Biochemist: The target is a polyhydroxyalkanoic acid system protein from Gammaproteobacteria, possibly just one domain of it.

Target sequence: MFLATINIQRSHQLPLDEIKQKAEQLAQNLTQRIGGRYRWQGDTVHYTYTGVKARIDCGESDILIDINLSFLASVFRGTIEEEVRETLDKHLT

Starting nanobody: QVQLVESGGGLVQAGGSLRLSCAASGSLSSTAIPGWYRQAPGKQRELVAAILNVRIIKYADSVKGRFTLSRDNAKNTVYLQMNSLKPEDTAVYYCNVDDGPDYWGQGTQVTVSS

Folding the sequences together gives this model.
Amino acid sequence: MFLATINIQRSHQLPLDEIKQKAEQLAQNLTQRIGGRYRWQGDTVHYTYTGVKARIDCGESDILIDINLSFLASVFRGTIEEEVRETLDKHLT
Amino acid sequence: QVQLVESGGGLVQAGGSLRLSCAASGSLSSTAIPGWYRQAPGKQRELVAAILNVRIIKYADSVKGRFTLSRDNAKNTVYLQMNSLKPEDTAVYYCNVDDGPDYWGQGTQVTVSS
């Protein structure tokens, strides 16, 4: 049912606990802006909203964000991608 | 199971207005993503407007400022207010709702005469 994807990778030199804080801030921002909910599973955040699923994998030297969008939600792909990239740029320089 | 029924189409002169309605005959979640598409003869179906949530609404460039998308959750109905209609707006207009499953209406004809 998902027709579009957003895949973002960023390098970082932060401790794992700090990158997890940034990942949670991203998930919270998505929740505030779009809606939905998120949960942790190990070092990964799973975010869910109608037509939008995101996975944020926190690594020792990188952070990987994969977002899957349904047909109608893909109309908003640019808006969602810009928000995610701006949040990452702000917090990960 | 959700069924979508569009209404409000018809023939109108350029500069006129129409209001399309899309009534759902089942339960939609409050997070359902509604939209309107249109298809003119010989052309591909194109997005007219969609709502991601109450604050994030997208319109096609060709209709911005003229069309307004809204929803009434109490009535399970989505509306498209179309003002300042142009002959180029002539098309079959389809209601679409993504609530996990993807639902489409049968379409309603809008004809704008010059």
């Amino acid at each position: 049912m998902f027709l579009a994807t957003i895949n973002i990778q960023r390098s970082h030199q932060l401790p794992l606990d700090e990158i997890k804080q940034k990942a949670e801030q991203l998930a919270q921002n998505l929740t505030q802006r779009i809606g939905g909910r998120y949960r942790w599973q190990g070092d990964t955040v799973h975010y869910t909203y109608t037509g939008v699923k995101a996975r944020i994998d926190c690594g020792e030297s990188d952070i990987l964000i994969d977002i899957n969008l349904s047909f109608l939600a893909s109309v908003f792909r640019g808006t969602i991608e810009e928000e995610v990239r701006e949040t990452l740029d702000k917090h990960l320089t | 199971q959700v069924q979508l029924v569009e209404s409000g189409g018809g023939l109108v002169q350029a500069g006129g207005s129409l209001r399309l309605s899309c009534a759902a005959s089942g339960s939609l979640s409050s997070t359902a993503i509604p939209g309107w598409y249109r298809q003119a003869p010989g052309k591909q179906r194109e997005l007219v407007a969609a709502i991601l949530n109450v604050r994030i609404i997208k319109y096609a460039d060709s209709v911005k400022g003229r069309f307004t998308l809204s929803r009434d959750n109490a009535k399970n109905t989505v509306y498209l207010q179309m003002n300042s209609l142009k002959p180029e707006d002539t098309a079959v207009y389809y209601c679409n709702v993504d609530d996990g499953p993807d639902y489409w209406g049968q379409g309603t004809q809008v004809t704008v005469s010059s």

With residues numbered sequentially along each chain, how does the nanobody sit?

Structural biologist: The structures and binding changes all come from computed interfaces, not measurements. The nanobody covers a largely hydrophobic patch. In its CDR1, T31 touches target Y49 and hydrogen-bonds to T50, while I33 rests on target T50, L72 and A73. Framework Y37 meets target F71 and L72, and framework L47 meets V75.

In CDR2, A50, L52, I56 and K58 surround target F76, with K58 also touching V75. L52 reaches target I34 and Y49, bonding to Y49 through its backbone, and N53 hydrogen-bonds to the backbone of target R33 and I34. In CDR3, D98 bonds to target S70 and leans on L72.

Biochemist: Taking that as the template, summarise what K58R+N96K does to binding.

Structural biologist: Predicted binding is essentially unaltered, so the template stays. R58 adds a hydrogen bond to target V75's backbone, and K96 in CDR3 reaches target F71 and L72. But CDR1 loosens its contact with target T50, perhaps cancelling those gains.

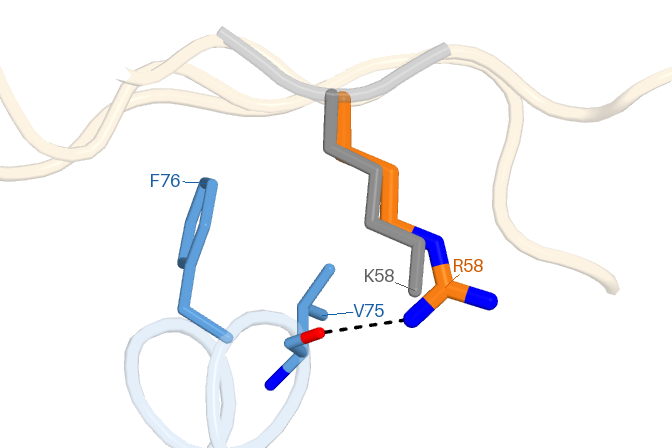
K58R beside target V75 and F76, with the old side chain gray, the new one orange and target residues blue. These views use one predicted model apiece and draw its polar contacts as dashes; the text goes by what most predictions agree on, which may be fewer bonds.

Biochemist: Would the I33F+G100M mutant bind less well than the template?

Structural biologist: Yes, less well, by prediction, and it has no reliable placement. Phenylalanine may crowd the spot I33 fills beside target L72 and A73, but methionine also replaces a flexible CDR3 glycine near target T50.

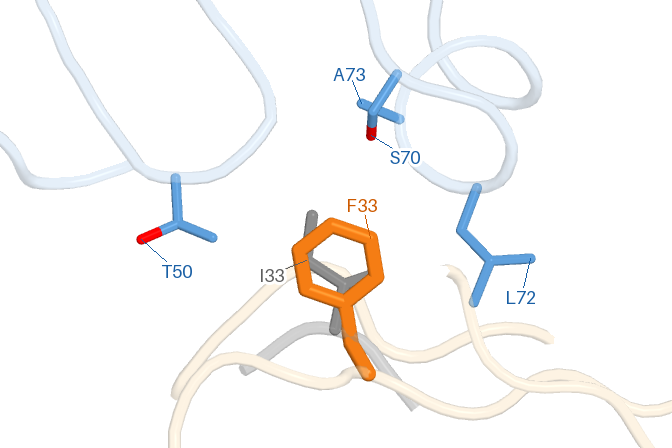
I33F with target T50, S70, L72 and A73.

Biochemist: What does I33L+L52Y do to affinity?

Structural biologist: It reduces predicted affinity and leaves the binding mode uncertain. Leucine merely reshapes isoleucine, whereas tyrosine brings a large ring where L52 fits among target I34, Y49 and F76. I suspect the tyrosine, though neither swap is isolated.

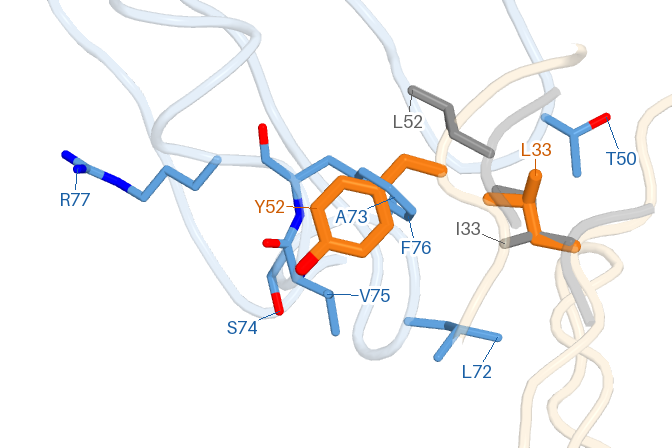
I33L+L52Y overlaid on the template's pose, with target T50, L72, A73 and F76.

Biochemist: Could T31V+I33N give a tighter hold?

Structural biologist: No, the modelled hold is looser, with no dependable pose. Valine lacks the hydroxyl T31 offers target T50, and asparagine puts a polar amide against hydrophobic target L72 and A73. Either could cost binding.

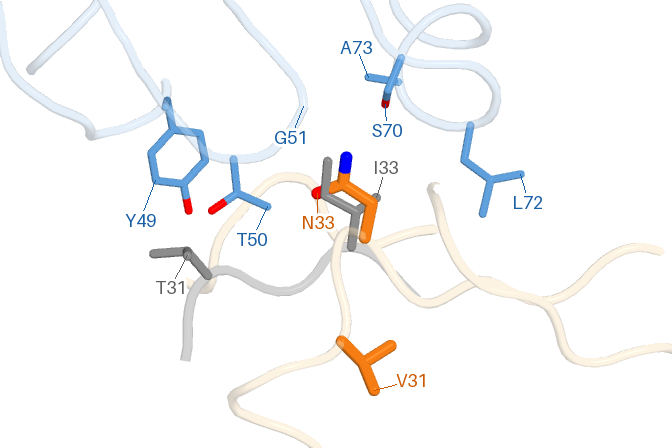
T31V+I33N with target Y49, T50, L72 and A73.

Biochemist: Sum up the effect of T31D+I56G.

Structural biologist: Predicted binding is reduced, and the docking is unclear. Aspartate introduces a charge beside target Y49 and T50, while glycine removes the side chain that I56 lays against target F76. Their effects can't be separated here.

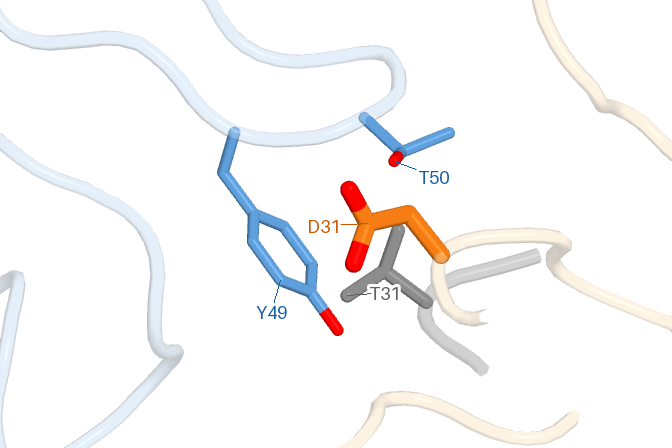
T31D overlaid on the template's pose, with target Y49 and T50.

Biochemist: Would I51F+N53L weaken binding?

Structural biologist: Yes, it is expected to, and no convincing pose emerges. Leucine's side chain cannot make the hydrogen bonds N53 offers the backbone of target R33 and I34. I51 only grazes target F76, but a ring there might disturb CDR2.

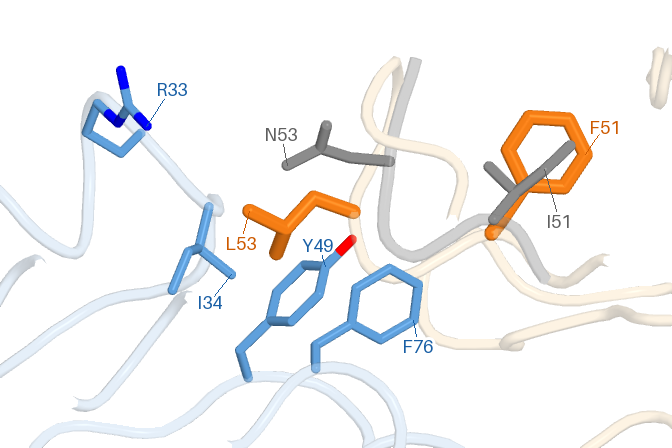
I51F+N53L overlaid on the template's pose, with target R33, I34, Y49 and F76.

Biochemist: How does I33L+D99Y affect affinity?

Structural biologist: It raises predicted affinity, and this mutant becomes the template. L33 keeps target T50 and A73 and trades L72 for Y49, while T31 gives up its Y49 contact and its side-chain bond to T50. Y99 in CDR3 only brushes target T50, as aspartate did. Better hydrophobic fit or losing a charge might help, but the contacts don't decide it.

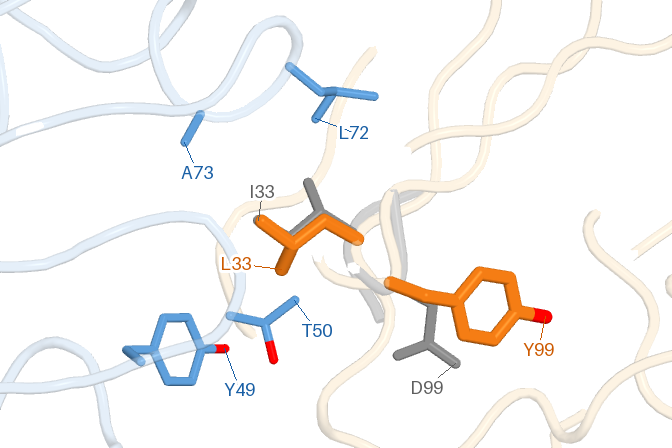
I33L+D99Y with target Y49, T50, L72 and A73.

Biochemist: Could T31F+D98E tighten the hold?

Structural biologist: No, the predicted hold stays similar, and we keep the template. F31 retains the bond to target T50, which needs only its backbone. E98 still bonds to target S70 but leaves L72, while binder K58 gains a bond to target V75's backbone.

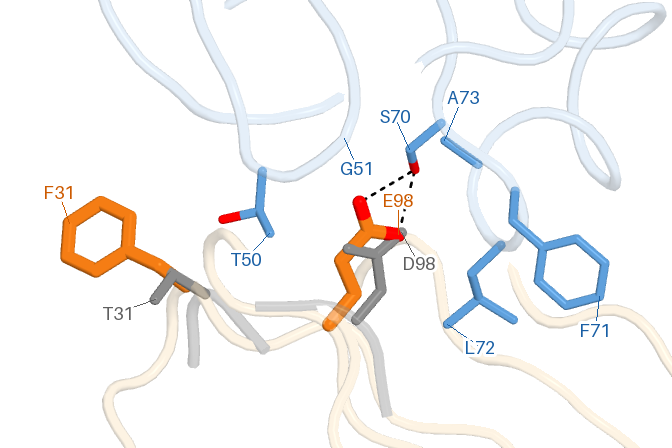
T31F+D98E with target T50, S70 and L72.

Biochemist: What is the binding consequence of L33F?

Structural biologist: Reduced binding is predicted. The ring leaves target T50 and reaches V52, L72 and F76, but T31 loses its backbone bond to T50, and L52 loses a contact it has in this template with target I80. The extra bulk seems to displace its neighbours.

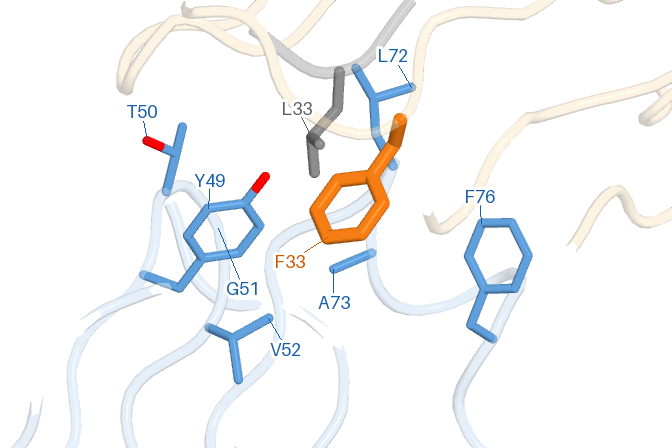
L33F with target Y49, T50, V52, L72, A73 and F76.

Biochemist: Would N96F+D102F bind less well?

Structural biologist: No, about as well in the model, so neither swap is kept. F96 rests on target L72, as N96 now does, and F102 gives CDR3 a new contact with target F71. L52 slips off target I80, possibly offsetting that.

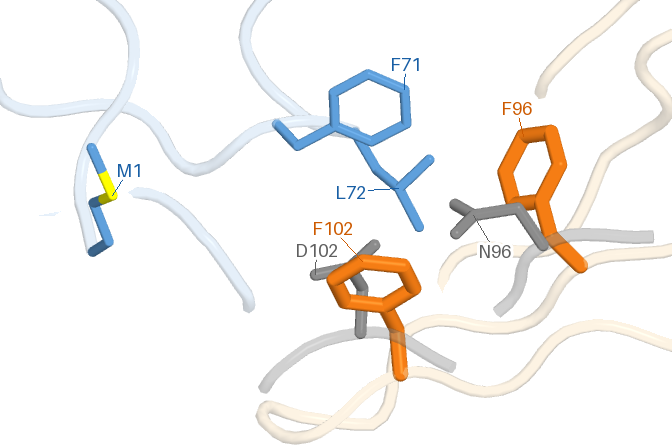
N96F+D102F with target M1, F71 and L72.

Biochemist: What happens to affinity with N53I+Y99F?

Structural biologist: Predicted affinity falls sharply, and the nanobody finds no clear position. Y99F removes a hydroxyl from a residue hardly touching the target. N53I removes the amide that bonds to target R33 and I34, making it the likelier cause.

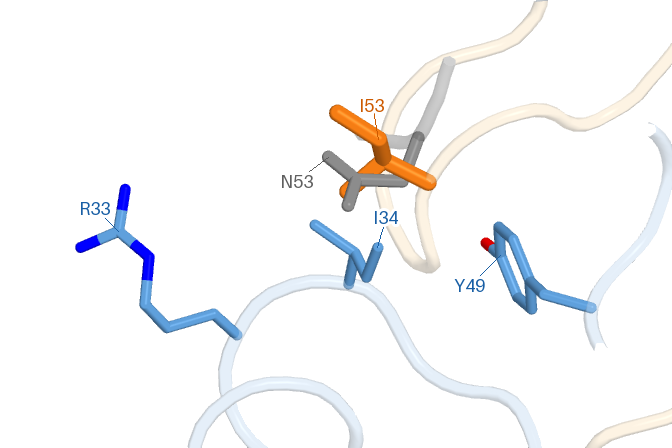
N53I with target R33, I34 and Y49.

Biochemist: Could D98N give a firmer grip?

Structural biologist: No, the computed grip is looser. N98 still bonds to target S70 and touches L72, so the contacts don't explain it. The negative charge may matter, which would fit glutamate being tolerated in T31F+D98E.

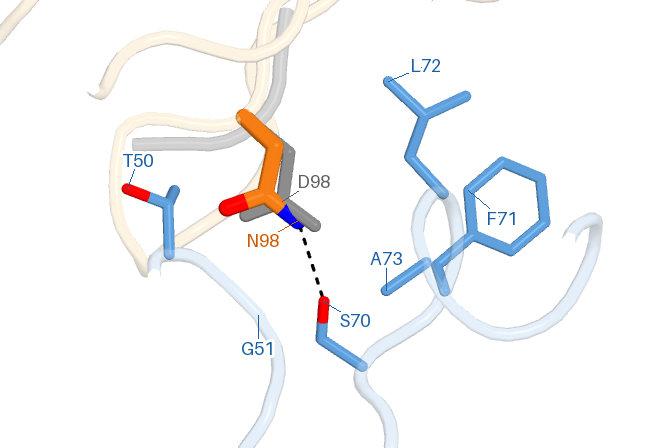
D98N with target S70, F71, L72 and A73.

Biochemist: Summarise the effect of L33E+I56Y.

Structural biologist: Predicted binding is greatly reduced, with no trustworthy pose. Glutamate puts a charge where leucine nestles against target Y49, T50 and A73, and burying a charge is usually costly. Tyrosine may also crowd target F76.

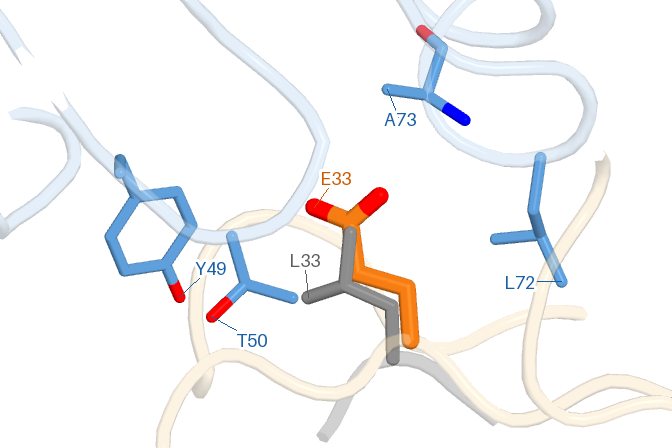
L33E overlaid on the template's pose, with target Y49, T50, L72 and A73.

Biochemist: Would K58Y bind less well than the template?

Structural biologist: Yes, the model has it weaker. Tyrosine touches target V75 and F76 just as lysine does, so there is no obvious lost contact. Lysine and arginine are both flexible, positive and able to bond to V75's backbone, which may suit this spot better.

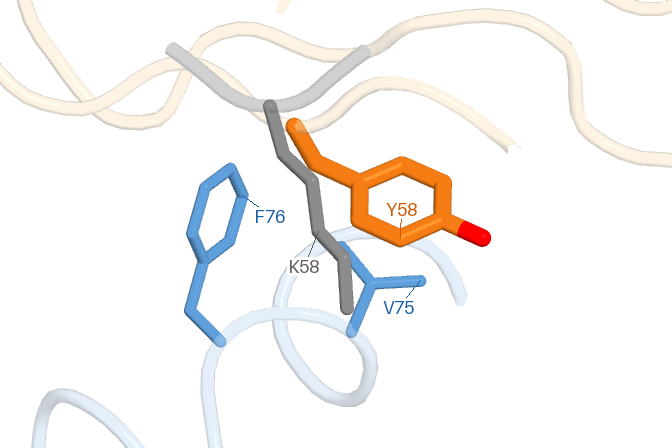
K58Y with target V75 and F76.

Biochemist: What does L52I+N96D do to affinity?

Structural biologist: It lowers predicted affinity greatly, and the pose is unresolved. Isoleucine branches nearer the backbone and may fit poorly among target I34, Y49, F76 and I80. Aspartate also puts a charge against hydrophobic target L72, so either could be responsible.

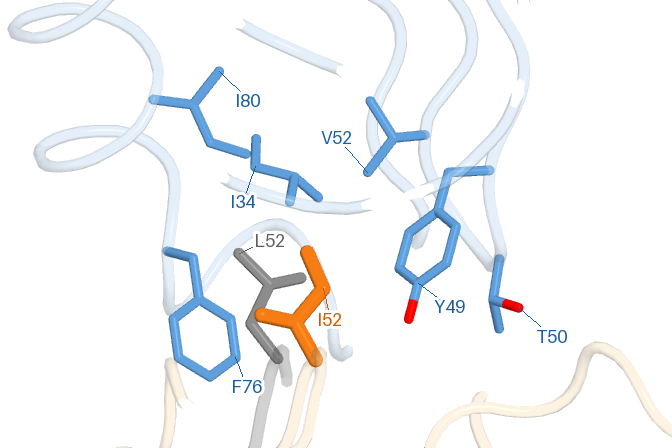
L52I with target I34, Y49, F76 and I80.

Biochemist: Could N53Y strengthen the hold?

Structural biologist: No, the predicted hold is far looser, without a credible pose. This time the swap is isolated. Like leucine and isoleucine, tyrosine probably cannot reproduce asparagine's compact bonding to the backbone of target R33 and I34.

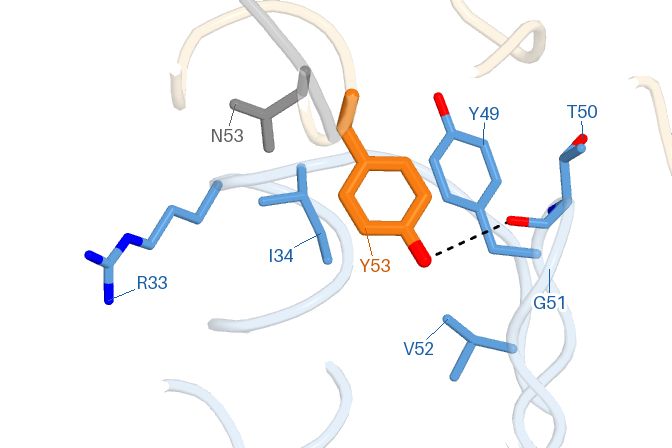
N53Y with target R33, I34 and Y49.

Biochemist: Sum up what I57Q does to binding.

Structural biologist: Predicted binding is enhanced, and I57Q joins the template. Both side chains only skim target F76, but neighbouring K58 gains a hydrogen bond to target V75's backbone. The benefit may be indirect, though that bond also appears in mutants with no net gain.

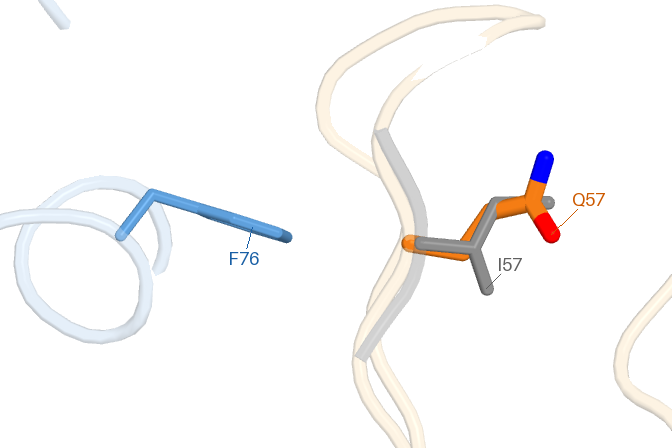
I57Q with target F76.

Biochemist: Would T31D+N96P bind less well?

Structural biologist: No, it is predicted to bind better, and both swaps are carried forward. P96 touches target F71 as well as L72, and D98 gains a bond to target L72's backbone, perhaps because proline stiffens CDR3. That comes despite D31 losing the backbone bond to target T50, L33 leaving target Y49, and K58 losing its new bond. Neither swap can take sole credit, but aspartate at 31 is evidently tolerable, which casts suspicion on I56G in the earlier pair.

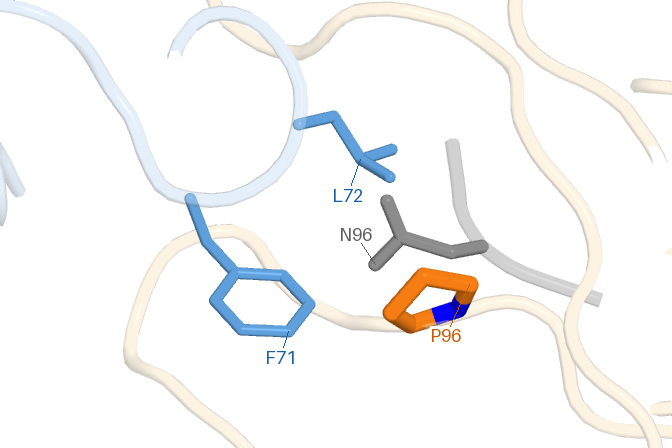
N96P with target F71 and L72.

Biochemist: How does G35F change affinity?

Structural biologist: It reduces predicted affinity, so the template stays. G35 in CDR1 scarcely meets target L72, whereas phenylalanine reaches target L72, V75 and F76. However, L33 loses the contact it now has with L72, and K58 loses V75. The ring seems to compete for space its neighbours already use.

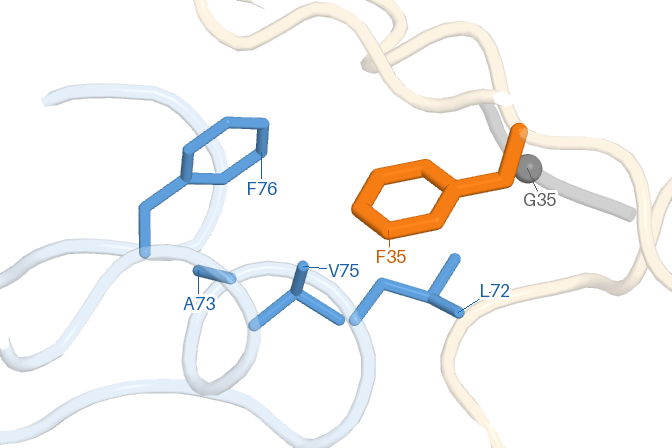
G35F with target L72, A73, V75 and F76.

Biochemist: Which design comes out best overall?

Structural biologist: The one carrying T31D+I33L+I57Q+N96P+D99Y. It is predicted to bind far better than the start, with moderate confidence in its interface.

Final sequence: QVQLVESGGGLVQAGGSLRLSCAASGSLSSDALPGWYRQAPGKQRELVAAILNVRIQKYADSVKGRFTLSRDNAKNTVYLQMNSLKPEDTAVYYCPVDYGPDYWGQGTQVTVSS

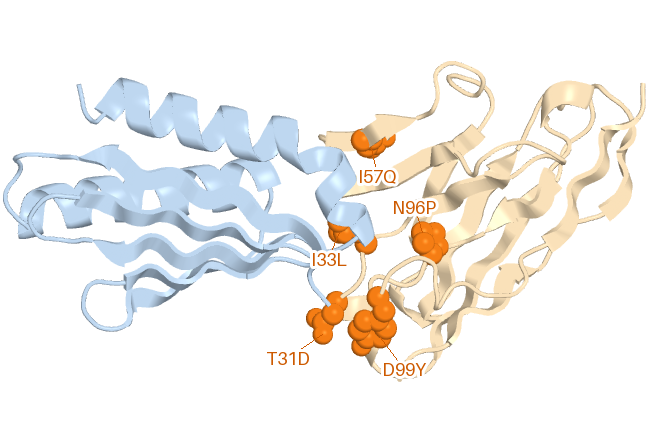
The whole final complex, with the target pale blue, the nanobody pale orange and side chains that differ from the start as orange spheres.

Biochemist: So what does this target want from a binder?

Structural biologist: The predictions favor snug cover of its helical F71, L72, A73, V75 and F76. Binder L33 sits on L72 and A73, with P96 on F71 and L72. Binder Y37, P101 and W104 also meet F71, L47 covers V75, and A50, L52, I56 and K58 surround F76. Medium aliphatic side chains look best at binder positions 33, 52 and 56, with glycine at 35 and proline at 96, though much of that evidence comes from paired swaps.

Around that patch, they favor asparagine at binder 53 for the backbone of target R33 and I34, an acid at 98 for target S70, and a flexible, positive side chain at 58. Binder R55 adds a bond to target Q32's backbone, and Y99 touches target M1. Binder position 31 is forgiving, and glutamine is preferred to isoleucine at 57.

They disfavor replacing N53, neutralising D98, putting rings at binder 33, 35 or 58, and probably placing acids at 33 or 96. Extra contacts seem to be of little use when they push existing ones aside.